The binder covers a patch of strands and neighboring loops on the molybdopterin synthase sulfur carrier subunit from unclassified Euryarchaeota. This surface mixes hydrophobic side chains, charged groups and exposed backbone, and a 78-residue minibinder meets it with its first and third helices. Every structure and binding outcome here is a computational prediction, not a measurement.

Target: MRVTVRLMGPYKRAAGIDGDVALDVREPTLGGVLEALAERFPEAGRKLRRSRGKIDPAVWVVLNDAVLRGATPAHAVKDGDRIAFVPIVGGGLR

Starting binder: SKKERKEMRVRLIETSKPVKYILAKEASEEKKKKLKPLFAVLDKLIKKLEDEDDEDKIDNLVSQAVRILIKIYDILDN

Substitutions always refer to the binder.

## Design 1

Q: Quick check on L12Y/R67Y/D77N: predicted gain, loss, or wash?

A: Loss. In the starting binder, Leu12 rests on target Trp60, Arg67 grazes target Asp65, and Asp77 hydrogen-bonds to the target's Gly9 backbone beside Lys12. The variant cannot be placed reliably. Crowding at Trp60 or lost charge attraction could be responsible.

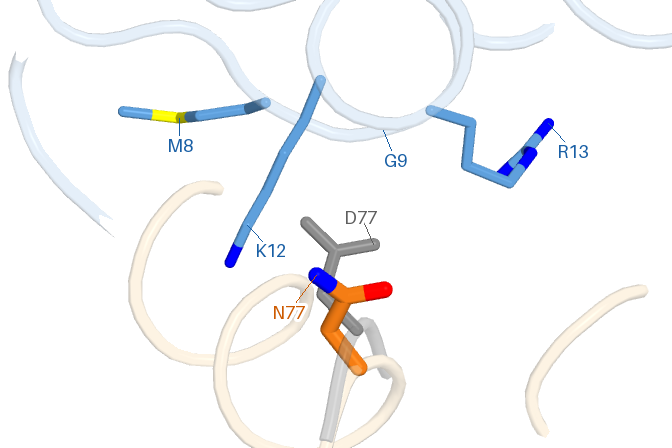
D77N overlaid on the earlier pose near target Gly9 and Lys12, with the old side chain gray, the new one orange and target residues blue. Here and below, any dashes link polar atoms that lie close in one sampled model; only those that persist from model to model count as bonds in the text.

## Design 2

Q: Is I22T/S63Y/D77E predicted to bind more strongly or weakly than the best design so far?

A: More weakly, and no dependable pose emerges. Binder Ile22 and Ser63 originally only brush the target. Glu77 keeps its charge but reaches farther, which may spoil the hydrogen bond to target Gly9, though the bulky Tyr63 is also a suspect.

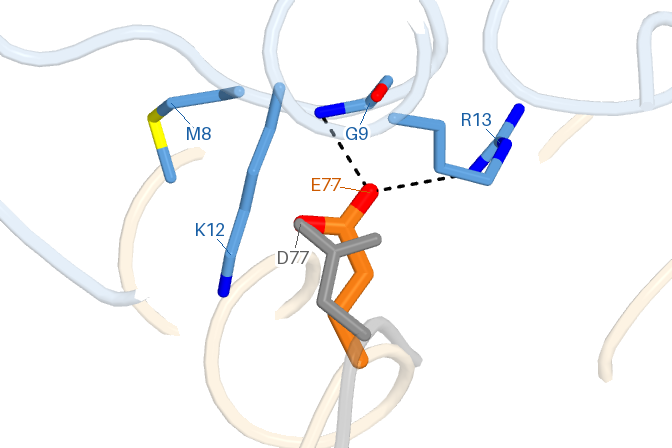
D77E near target Gly9 and Lys12.

## Design 3

Q: Does L12I/Y73I leave predicted binding better or worse?

A: Worse, with the pose uncertain. Binder Tyr73, in helix 3, lies against target Met8, Val86 and Pro87 and hydrogen-bonds to the Pro87 backbone. Isoleucine has neither its ring nor its hydroxyl. Ile12 may also fit target Trp60 less well than leucine.

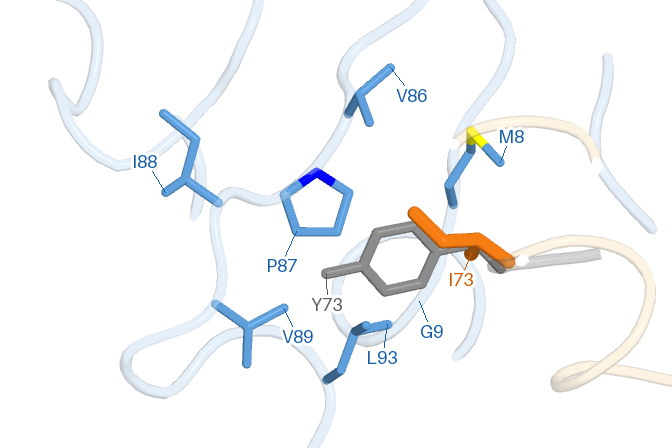
Y73I near target Met8, Val86 and Pro87.

## Design 4

Q: Is E4Q/V66A/L69K a predicted gain, loss, or wash?

A: Loss, without a trustworthy pose. Gln4 cannot keep the binder's salt bridge to target Arg69, and Ala66 offers less surface to target Trp60 and Val67. Binder Lys69 puts a charge near hydrophobic Trp60 and Val86, another plausible cost.

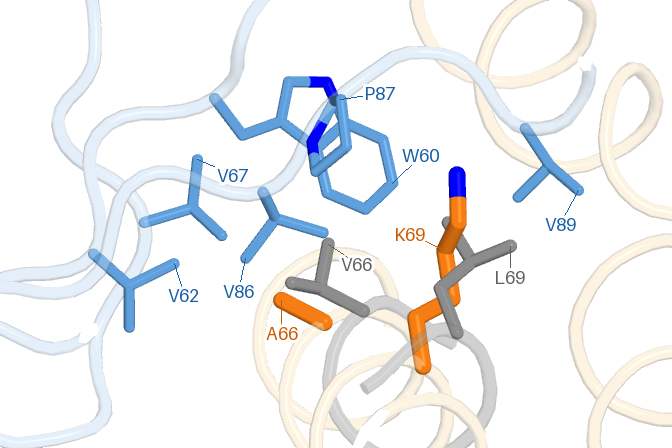
V66A and L69K near target Trp60, Val67 and Val86.

## Design 5

Q: Should T15I/I70L/D77Q make a stronger or weaker binder?

A: Weaker, the prediction says, and its placement is unresolved. Binder Thr15 loses the hydroxyl that bonds to target Trp60, Ile70 changes shape where it meets target Met8 and Val86, and Asp77 loses its charge near target Lys12. Their effects cannot be separated.

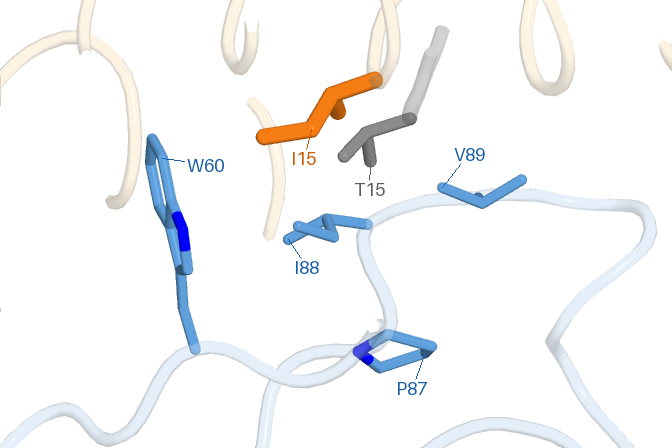
T15I near target Trp60 and Ile88.

## Design 6

Q: With M8L/E14N/P18F, is modelled binding better or worse?

A: Better, so all three carry forward. Binder Leu8 keeps methionine's contacts with target Trp60 and Arg69. Asn14 now touches target Val89, while Phe18 keeps Val89 but leaves Gly90. Binder Arg11 trades a hydrogen bond to the target's Val59 backbone for bonds to the Ile88 and Val89 backbone, and Thr15 also bonds to Val89. Removing a proline may help helix 1 settle against this loop.

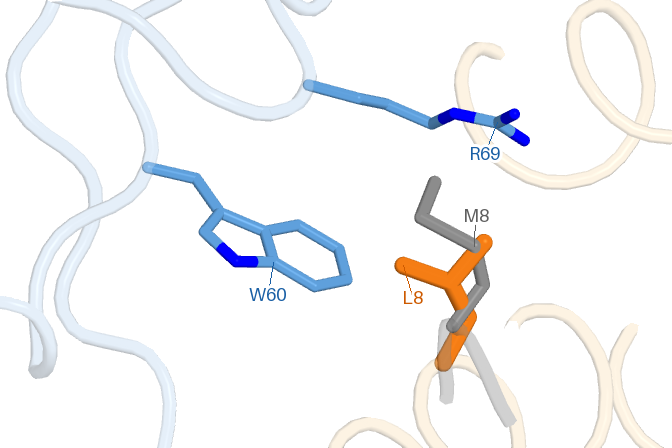
M8L beside target Trp60 and Arg69.

## Design 7

Q: What is the prediction for E4R/D59Q: gain, loss, or wash?

A: Wash, and neither is kept. Both positions give up salt bridges to target Arg69. Binder Arg4 still touches that residue, although Leu8 no longer does, and Gln59 bonds to the target's Val67 backbone. The bridges appear replaceable, perhaps because water weakens exposed charge pairs.

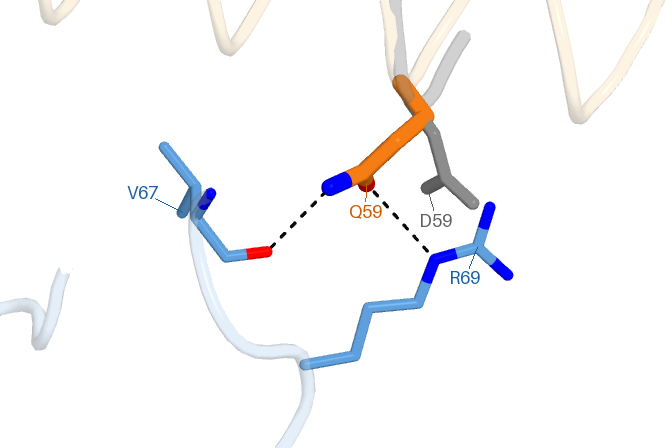
D59Q near target Val67 and Arg69.

## Design 8

Q: Is E26H/S63N expected to bind more strongly or weakly than the best design so far?

A: Much more strongly, and both are kept. Binder position 26 has no lasting contact before or after. Where Ser63 only skimmed target Val67, Asn63 bonds to its backbone and rests on Ala66. Binder Val62 shifts from target Trp60 to Val67, and Thr15 leaves target Ile88. The amide's longer reach is a plausible explanation, though it is not tested alone.

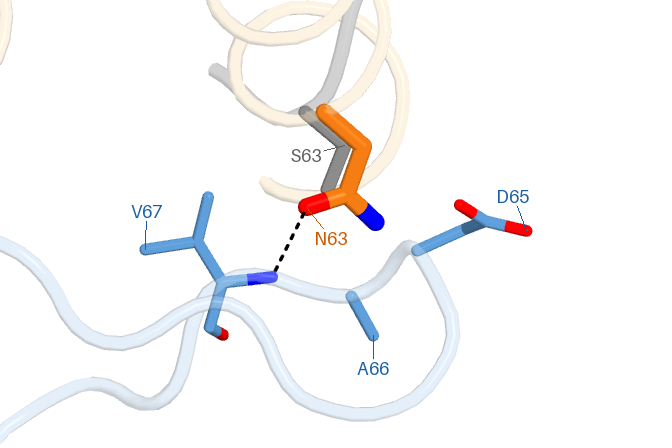
S63N beside target Asp65, Ala66 and Val67.

## Design 9

Q: Does L8R/V66I/Y73F leave computed binding better or worse?

A: Far worse. Binder Arg8 brings positive charge close to target Arg69, and Phe73 keeps the ring's packing but loses the hydrogen bond to target Pro87. Ile66 reaches farther, adding target Val62 and Ile88, and binder Arg67 bonds to the target's Asp65 backbone. Repulsion and the missing hydroxyl may outweigh these additions, or Ile66 may crowd the site.

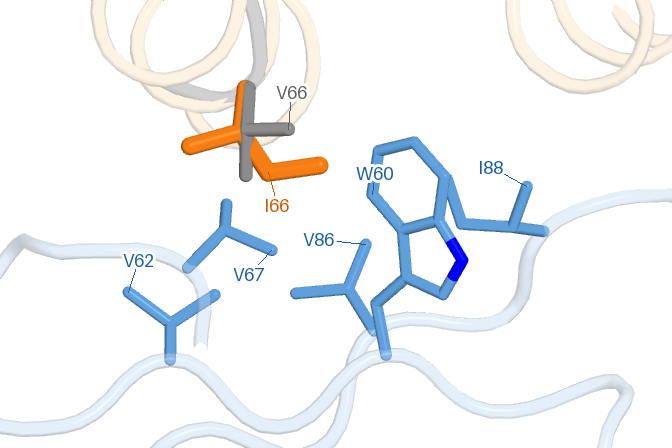
V66I among target Trp60, Val62, Val67, Val86 and Ile88.

## Design 10

Q: Taken alone, is E4Y a predicted gain, loss, or wash?

A: Wash, so Glu4 stays. Binder Tyr4 replaces the salt bridge to target Arg69 with a hydrogen bond and packing. Leu8 loses touch with Arg69, while Arg11 and Thr15 pick up packing on target Val89 and Ile88. Position 4 apparently needs no negative charge.

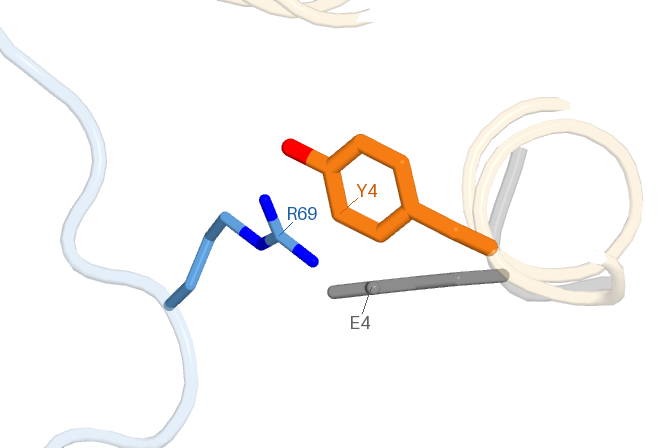
E4Y beside target Arg69.

## Design 11

Q: Is E4Q/V62L/Y73R modelled as a stronger or weaker binder?

A: Much weaker, with no reliable pose. Binder Leu62 adds bulk at target Val67, and Arg73 brings charge to the hydrophobic patch around target Met8 and Val86. Since position 4 tolerates other replacements, these two are likelier causes than Gln4.

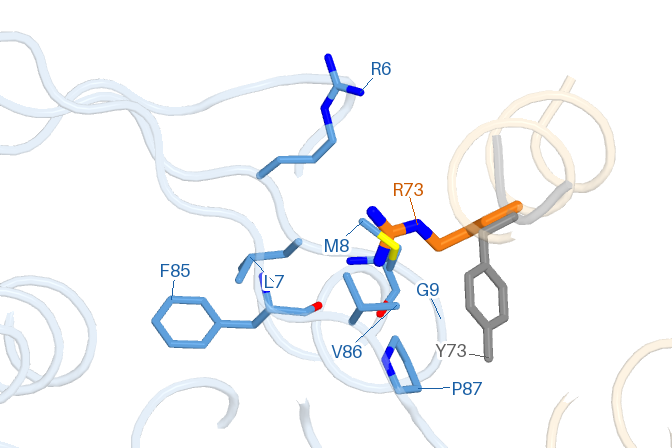
Y73R overlaid on the earlier pose near target Met8, Val86 and Pro87.

## Design 12

Q: Is predicted binding better or worse with N63W/D74S?

A: Far worse. Binder Trp63 packs and hydrogen-bonds at target Asp65, giving up asparagine's hold on Ala66 and Val67. Ser74 loses the salt bridge to target Arg6. Binder Val62 regains target Trp60 while Val66 leaves Val86, suggesting that helix 3 shifts. Either substitution could be costly.

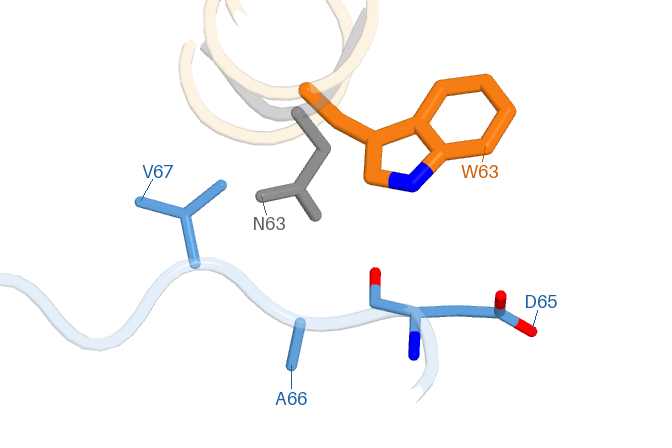
N63W near target Asp65, Ala66 and Val67.

## Design 13

Q: Does E55R/I70T/Y73R compute as a gain, loss, or wash?

A: A large loss, and the pose is undetermined. Binder Arg55 replaces an acid paired with target Arg69, inviting repulsion. Thr70 and Arg73 both offer polar groups to target Met8 and Val86, which probably prefer hydrophobic partners.

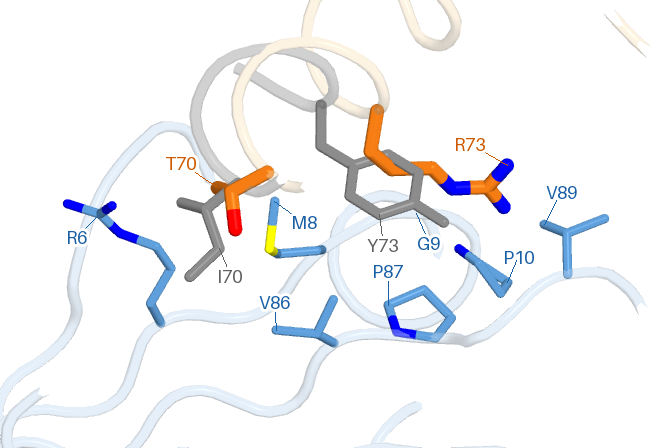
Y73R and I70T near target Met8, Val86 and Pro87.

## Design 14

Q: Is V19L a stronger or weaker binder in the prediction?

A: Stronger, and it is kept. Neither valine nor leucine at this helix 1 position holds a steady target contact here, so contacts do not explain the gain. Leucine favors helices more than valine does and might steady the binder.

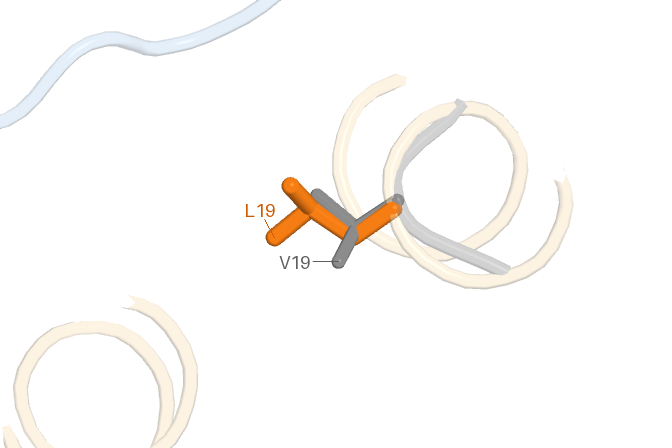
V19L, with no target residue close enough to draw.

## Design 15

Q: Does E55D/N63M/Y73L leave expected binding better or worse?

A: Far worse. The shorter binder Asp55 no longer reaches target Arg69. Met63 lies along target Asp65 to Val67 without asparagine's hydrogen bond. Leu73 still touches target Met8 and Pro87 but loses Gly9, Val86 and the backbone bond. Binder Arg11 also loses its bonds to target Ile88 and Val89, and Asp77 leaves target Lys12. Packing seems a poor replacement for these polar contacts.

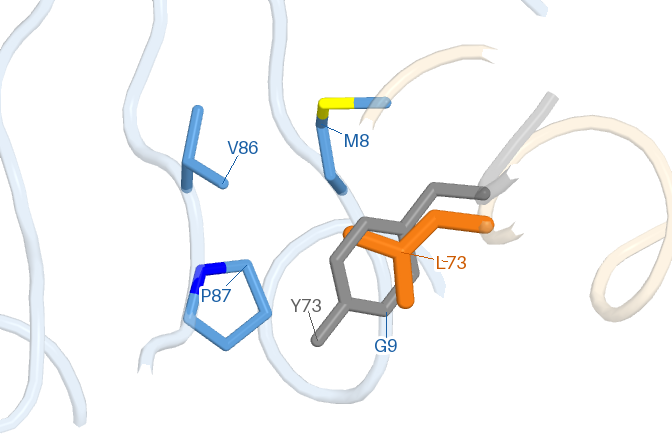
Y73L near target Met8, Gly9, Val86 and Pro87.

## Design 16

Q: Is K3E/Y21E/I58V a predicted gain, loss, or wash?

A: Wash, and none is kept. Binder positions 3 and 21 stay off the interface, and position 58 only grazes target Arg69 with either side chain. The salt bridge from binder Asp74 to target Arg6 disappears, hinting that it is dispensable.

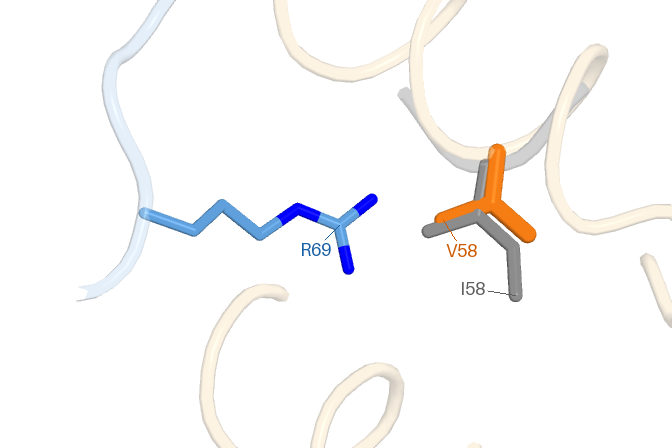
I58V near target Arg69.

## What the target wants

Design 14 is the best overall, carrying M8L/E14N/P18F/V19L/E26H/S63N. Its predicted binding is far better than that of the start, and its interface is modelled with confidence.

Final binder: SKKERKELRVRLINTSKFLKYILAKHASEEKKKKLKPLFAVLDKLIKKLEDEDDEDKIDNLVNQAVRILIKIYDILDN

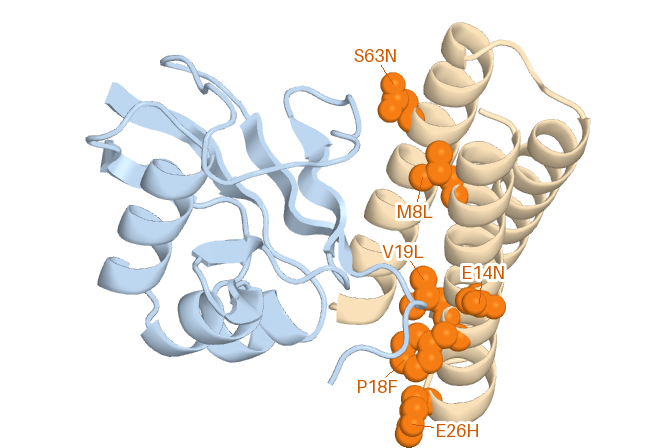
The final complex, with the target pale blue, the binder pale orange and side chains that differ from the start shown as orange spheres.

The predictions favor hydrophobic packing bordered by hydrogen bonds to the target's backbone. On helix 1, binder Leu8 and Leu12 cover target Trp60. Arg11 and Thr15 bond to the loop around target Val89, with Asn14 and Phe18 resting against it. Leu19 appears to help indirectly.

On helix 3, the favored side chains are hydrophobic Val62, Val66 and Ile70, facing target Val67, Trp60, Met8 and Val86. Binder Asn63 supplies a compact amide for the Val67 backbone, Tyr73 a ring and hydroxyl for Pro87, and Asp77 a short acid beside Gly9 and Lys12. Every design replacing Tyr73, Asp77 or Asn63 fares worse, though always with other substitutions present.

The predictions argue against charge on the hydrophobic patch, a positive side chain at binder position 8 or 55 near target Arg69, and trading backbone hydrogen bonds for packing alone. The salt bridges from binder positions 4, 59 and 74 look more negotiable.